Interviewer: The target is a DUF3168 domain-containing protein from Butyricimonas, possibly just one domain of it: MRTEKAIAGIFNGVVNAYNMVSSVESLPYAVFQVSENPVSSKDGVYRYDCSVVINIVAGNFDECKDISDRVMKNLLSLREDDLSVTNLTGFGETDGDIYMRKIECLIIEFV

The starting design is a 72-residue minibinder: NSSSESKKFISLLKRIIKYLASKKLISEEDLKKARSILKEIEKNGNAEALLNNSKDFLFFARLLKAFKKEQQ

Predicted starting complex, target first:
Amino acid sequence: MRTEKAIAGIFNGVVNAYNMVSSVESLPYAVFQVSENPVSSKDGVYRYDCSVVINIVAGNFDECKDISDRVMKNLLSLREDDLSVTNLTGFGETDGDIYMRKIECLIIEFV
Amino acid sequence: NSSSESKKFISLLKRIIKYLASKKLISEEDLKKARSILKEIEKNGNAEALLNNSKDFLFFARLLKAFKKEQQ
């Protein structure tokens, strides 16, 4: 829960972001998903291992890279909120005049 | 819930495919690919696989842009 709320906030002031494309949106935009996997002991759930996928879509390379860089910085800043941001990777791809950068990470949230 | 958002996405993809096909604005190869993606999403009941496959996601983004342009 803390992780999903925190992820929704990293796009503020950077790019319009959606937790699934459910309507037709103008470029640029981001689409994200957080998959929370509970880890338990005999005493119950003590942490969540959260897989985060972010796809940033823009109409040119520079815009896409700028948005991606700003989003990555905000994502890393979540470490200040006691969230363990690990396995951070980035990947870029294009299709014609559409540019995409994909950001992935694992966030560990202790209960 | 992602299930609710997945249903909305499936509906949107169906509309995009139908419209582009009826206006002959999509190649037969692209139409076949679009229908394959739709079938996989419907089978899983979940659009999450699309986010994980960058080439498929970009393909959908291109169809979305074409559809939005036609709706202007």

Where do they meet?

Designer: On the target's strands, around V31, N55 and M100, and its neighbouring loops, including M20 to E25. The binder uses helices 1, 3 and 4. Every structure and binding change here is computed, with no measurement to confirm it. Each variant is compared with the template, the best design so far.

Interviewer: Take N53S+K55R+L64F. Binder N53 and K55 graze target K102 and E93, while L64 rests on target V24. Gain, loss or no real change?

Designer: No real predicted change. S53 and R55 remain peripheral, and F64 only brushes target V21, V24 and Y29, so its larger ring seems to add little.

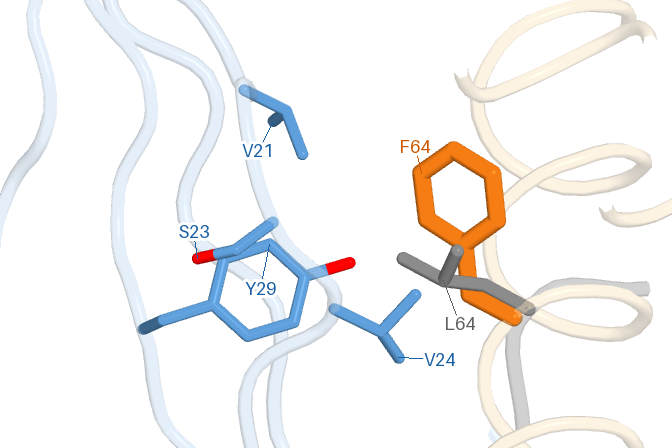
L64F beside target V21, V24 and Y29, with the old side chain gray, the new one orange and target residues blue. These views use one predicted model apiece and draw its polar contacts as dashes; a bond that most other predictions lack is treated as absent in the text.

Interviewer: Binder S3 has no lasting contact, and K68 lies against target V24 and E25. Where does S3K+K68Q land?

Designer: On par with the template, as modelled. K3 finds no partner. Q68 hydrogen-bonds to the backbone of target V24 and E25, but binder F67 leaves V24, perhaps offsetting that.

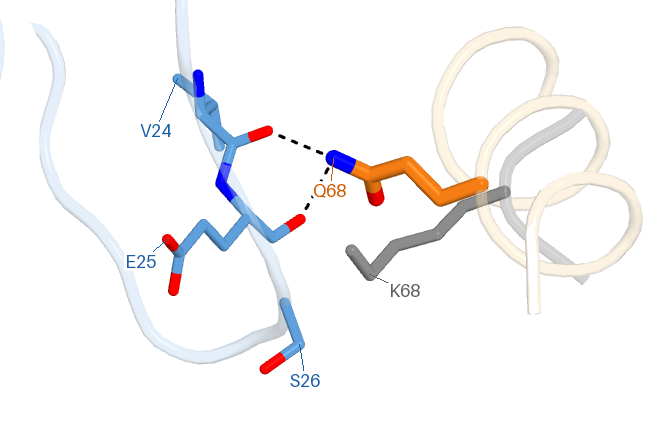
K68Q with target V24, E25 and S26.

Interviewer: Binder E48 hydrogen-bonds to target Q33. L51 covers target M20, V31 and Q33, and F57 covers target V31, N55, V57 and M100. True or false: E48K+L51Q+F57L boosts affinity.

Designer: False; predicted affinity falls, and no reliable pose emerges. A polar residue at 51 and a smaller one at 57 probably weaken the hydrophobic centre.

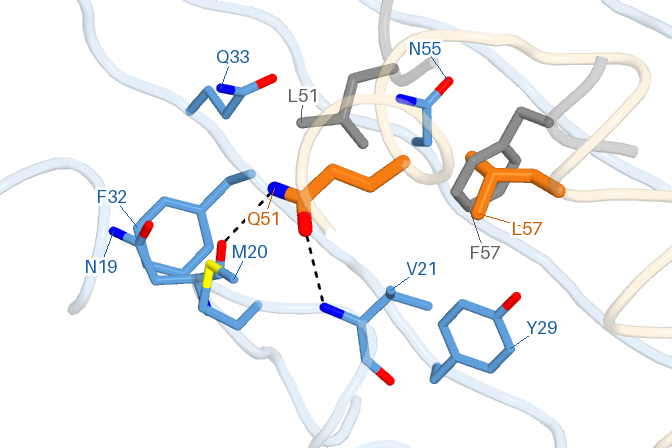
L51Q+F57L near target M20, Y29, Q33 and N55.

Interviewer: What happens with L51W+K65F+K68I? Binder L51 and K68 sit as before, and K65 touches target I98 and forms a salt bridge with target D97.

Designer: Predicted binding stays put. W51 covers target V21, V31 and Q33, F65 meets target L27 and I98, and I68 touches target E25. New hydrophobic packing may compensate for the lost salt bridge.

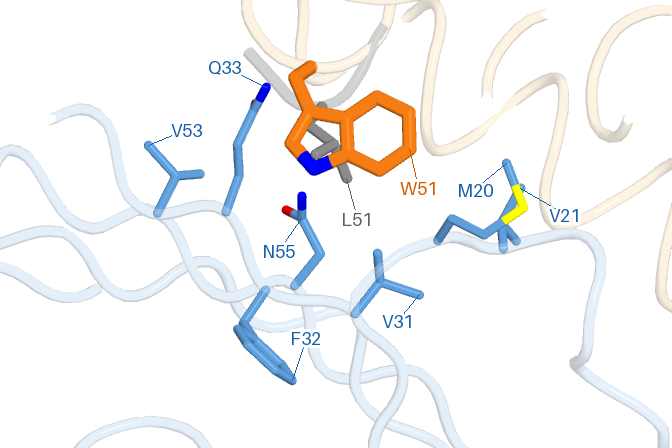
L51W among target M20, V21, V31 and Q33.

Interviewer: Should E48L+L51S+N53H be avoided? It replaces the binder's contacts with target Q33, including L51 over V31, and the residue grazing target K102.

Designer: Yes, modelled binding drops and the pose is uncertain. Leucine cannot make E48's hydrogen bond, and serine probably leaves the hydrophobic patch uncovered.

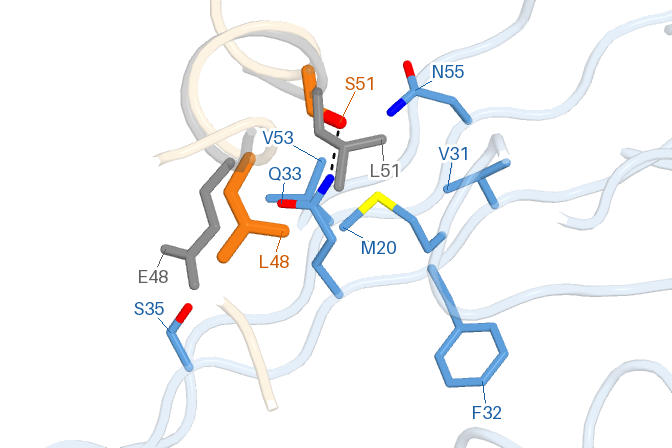
L51S+E48L near target M20, V31 and Q33.

Interviewer: Consider E5D+L58T+K68Q. Binder E5 touches target M20, L58 spans target E93, T94, D95, I98 and M100, and K68 meets target V24 and E25. Gain or loss?

Designer: A large predicted gain, making this the template. D5 lets go of target M20, T58 keeps leucine's partners, and Q68 hydrogen-bonds to target S26. Binder L51 adds packing on target V53 and N55, and S54 on target F91. Small, polar threonine may suit that acidic edge and let the helices settle closer, but no edit is isolated.

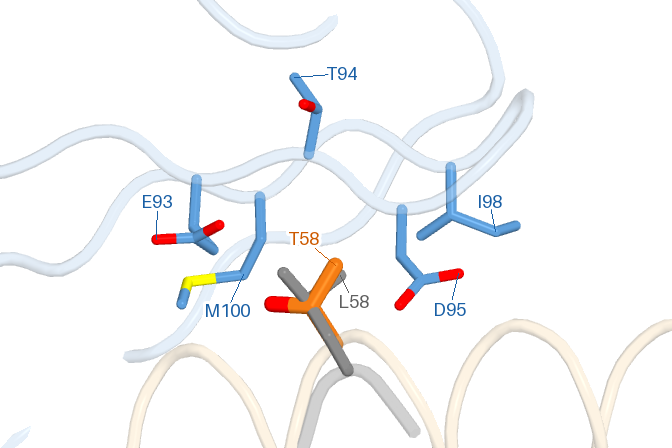
L58T beside target E93, T94, D95, I98 and M100.

Interviewer: Binder K55 grazes target E93, while R62 touches target I98 and forms a salt bridge with D95. Where does K55L+R62I fall?

Designer: Far below the template in the predictions, with no dependable pose. Removing positive charges beside acidic target residues is a plausible cause.

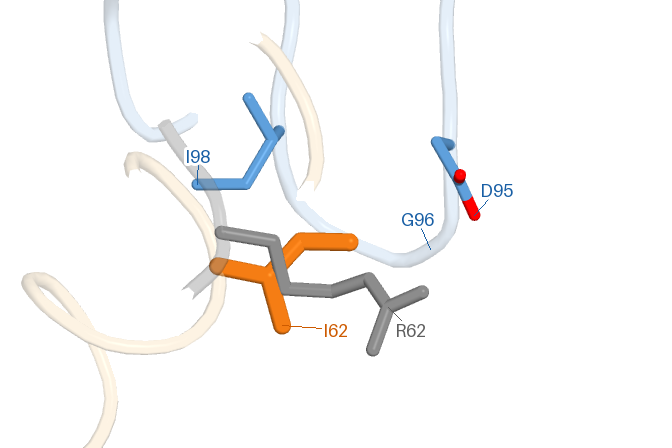
R62I near target D95, G96 and I98.

Interviewer: Binder N1 has no regular partner, F57 sits centrally over target V31 and M100, and A61 skims target Y29, V57 and I98. True or false: N1Y+F57L+A61S raises affinity.

Designer: False; computed affinity falls sharply, and the binder shifts. Y1 reaches target M20 and S61 hydrogen-bonds to target Y29, but L57 keeps only target N55. Leucine seems unable to fill the ring's place.

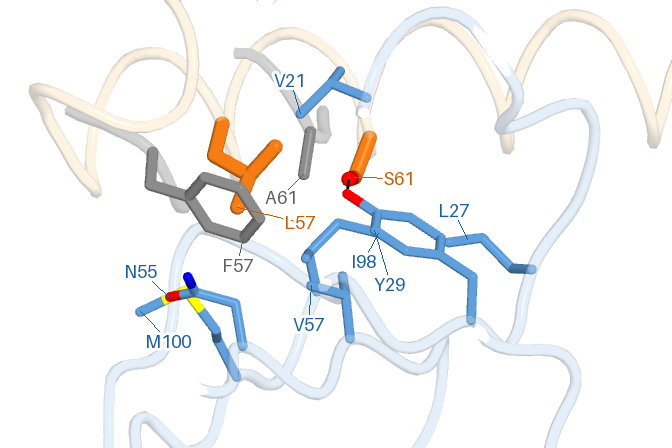
F57L+A61S near target Y29, N55, V57, I98 and M100.

Interviewer: What does N52Q+F57Y+T58L do? Binder N52's backbone bonds to target K102, F57 occupies the centre, and T58 lines the target's E93 edge.

Designer: Predicted binding decreases greatly. Q52 and L58 keep the old contacts, but Y57 loses target V31 and M100, and binder L51 leaves target V53. The added hydroxyl may fit poorly, or leucine may undo the closer seating.

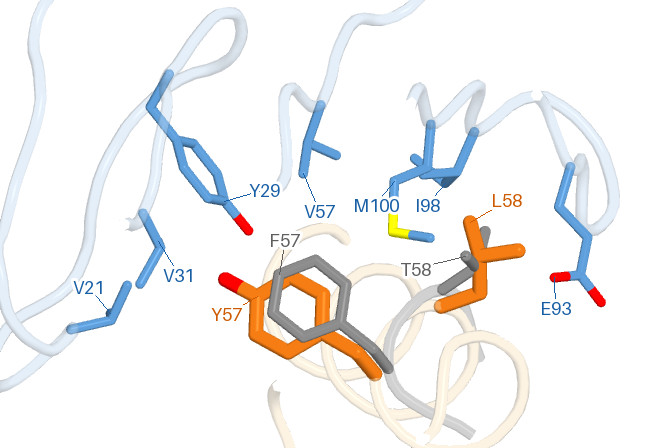
T58L+F57Y near target V31, V57, E93 and M100.

Interviewer: Should we avoid A61G+R62H, replacing the binder alanine near target Y29 and the arginine paired with target D95?

Designer: Yes, expected binding plunges, and the pose is unresolved. Glycine can destabilize a helix, and histidine, shorter and mostly neutral, is unlikely to keep the salt bridge.

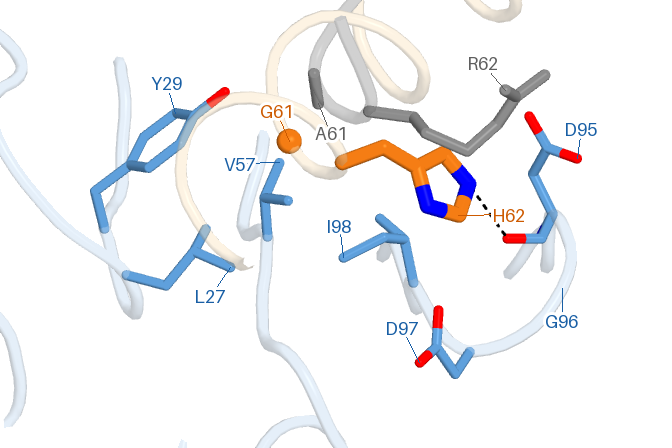
R62H+A61G near target Y29, D95 and I98.

Interviewer: Now F59Y+R62N+F67H. Binder F59 and R62 both meet target D95, and F67 rests on target V24. Gain, loss or neither?

Designer: A large predicted loss, without a trustworthy pose. Losing the arginine's charge again fits, though both ring changes could contribute.

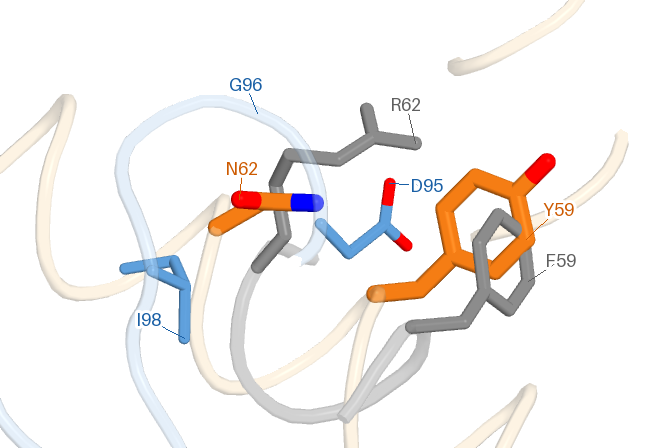
R62N+F59Y beside target D95, G96 and I98.

Interviewer: Binder F59 touches target D95, and Q68 touches target V24 and hydrogen-bonds to S26. How does F59E+Q68P compare?

Designer: It is modelled far below the template, with no clear placement. Glutamate could repel target D95, and proline could distort the end of helix 4.

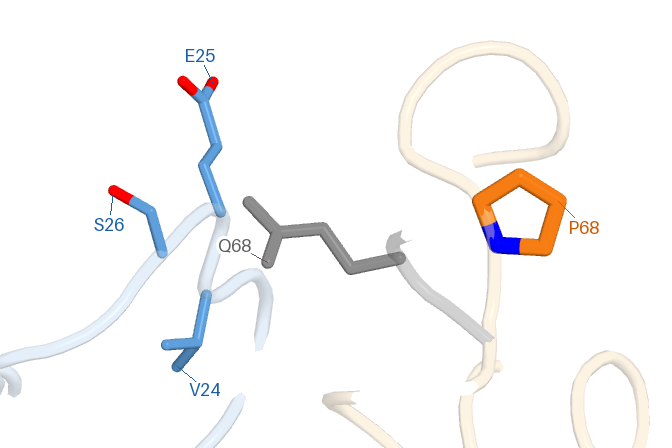
Q68P with target V24, E25 and S26.

Interviewer: Binder L51 and F57 flank target V31 and N55, while S54 meets target F91 and E93. True or false: L51F+S54T+F57A improves affinity.

Designer: False; predicted affinity drops steeply and the binder moves. F51 lands on target V21, T54 only skims target E93 and M100, and A57 holds nothing. Since tryptophan is tolerated at 51 in another variant, I suspect the missing ring at 57.

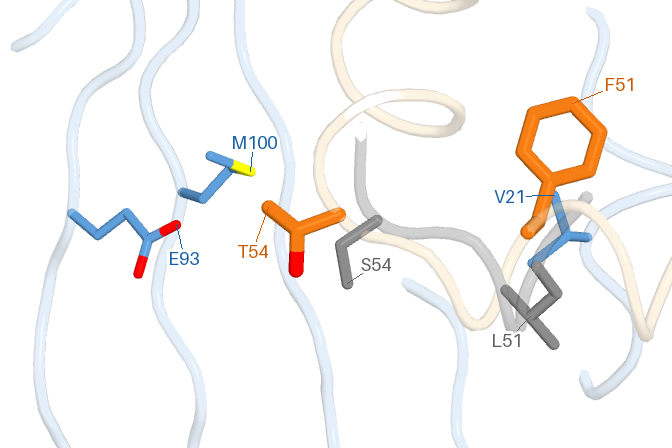
L51F+S54T near target V21, E93 and M100, with the old binder overlaid on the new pose.

Interviewer: What follows from F9Y+E48Y+F59A? Binder F9 rests on target M20, E48 now just brushes target Q33, and F59 touches target D95.

Designer: Computed binding decreases greatly, and no pose is convincing. Alanine at 59 may remove support for helix 4, but either tyrosine could also interfere.

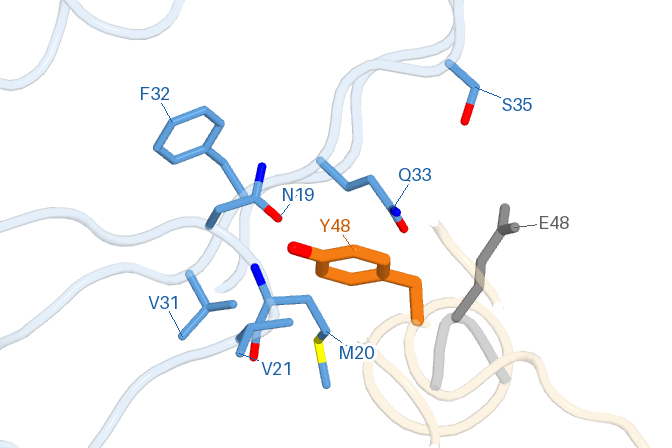
E48Y near target M20, V31 and Q33, with the variant overlaid on the earlier pose.

Interviewer: Should E48K+L64M+Q68K be avoided? Binder E48 brushes target Q33, L64 and Q68 touch target V24, and Q68 bonds to target S26.

Designer: Not necessarily; it is predicted to be neutral. K48 lies against target Q33, M64 skims target V21, V24 and Y29, and K68 keeps V24 without the S26 bond. That bond appears dispensable, as does an acid at 48.

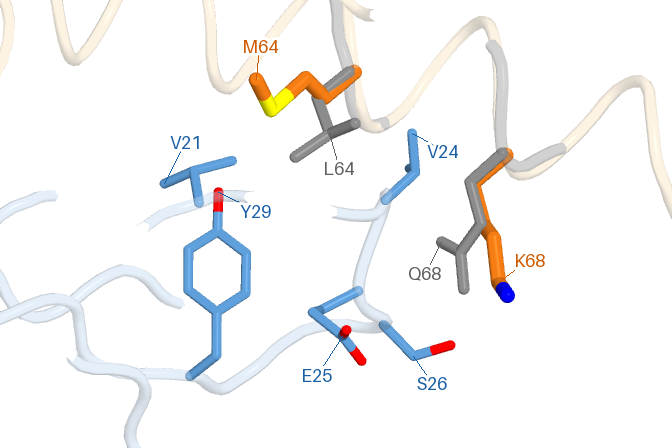
Q68K+L64M near target V24, S26 and Y29.

Interviewer: Take D5S+A61M. Binder D5 has no stable contact, and A61 lightly meets target Y29, V57 and I98. Gain or loss?

Designer: A predicted loss. S5 stays unengaged, while M61 presses against target Y29 and V57. Crowding is possible, but the added contacts alone don't explain the drop.

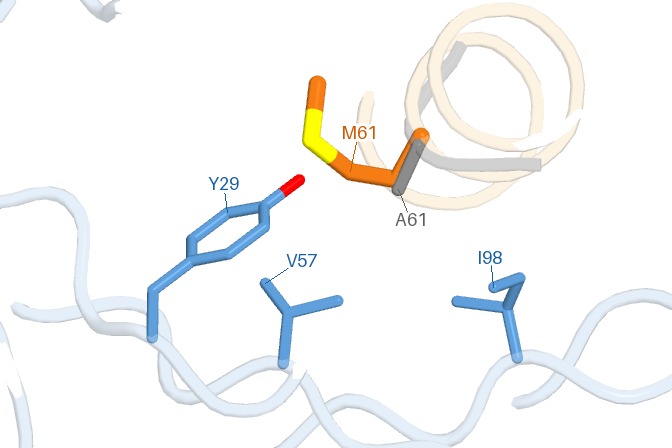
A61M beside target Y29, V57 and I98.

Interviewer: Binder K33, on helix 2, has no consistent partner. K65 touches target L27 and I98 and pairs with target D97. Where does K33R+K65H land?

Designer: Above the template in the predictions, so it takes over. R33 grazes target D95, H65 keeps L27 and I98 without the salt bridge, and binder F60 gains target V21. Other contacts lapse, so the reason is unclear.

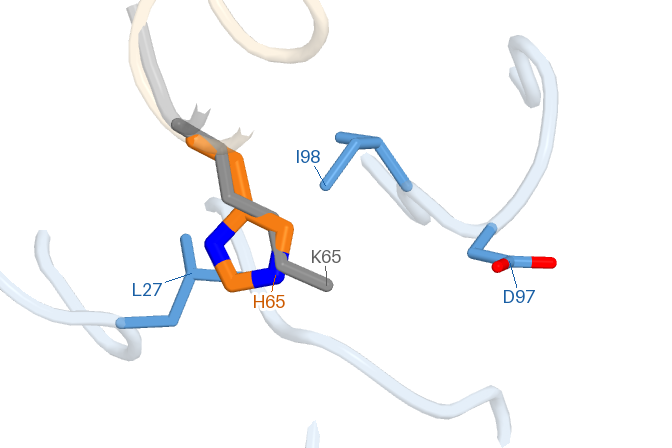
K65H with target L27, D97 and I98.

Interviewer: Which design is best overall?

Designer: That one, carrying E5D+K33R+L58T+K65H+K68Q. It has a confidently modelled interface and is predicted to bind far better than the start: NSSSDSKKFISLLKRIIKYLASKKLISEEDLKRARSILKEIEKNGNAEALLNNSKDFTFFARLLHAFQKEQQ

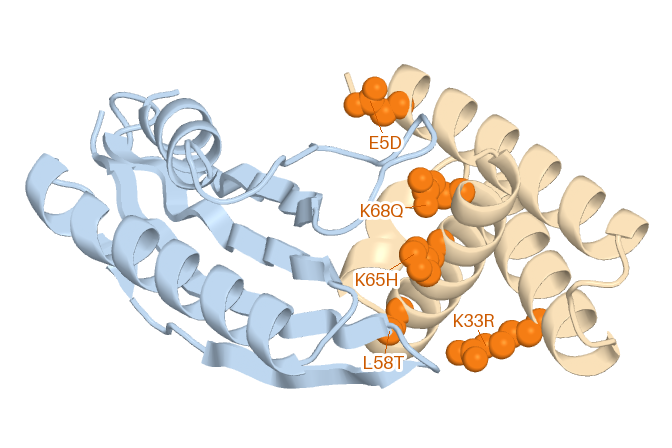
The final complex, with the target pale blue, the binder pale orange and side chains changed from the start as orange spheres.

Interviewer: So what does this target want?

Designer: The predictions favor a hydrophobic centre over target V31, V57 and M100: phenylalanine at binder 57 and a sizeable nonpolar residue at 51, with backbone bonds to target N55 and K102. At the target's acidic E93 and D95 edge, they favor binder T58 and a positive R62, with F59 retained and alanine at 61. Binder F9, L12, F60, L64 and F67 cover the target's M20 to V24 loop, and H65 meets target L27 and I98. Binder 48, 64, 65 and 68 tolerate some variety.

They disfavor small or polar residues at binder 51, replacing F57, F59 or R62, and glycine or proline in helix 4. Because the edits come in combinations, each single-position preference remains an inference.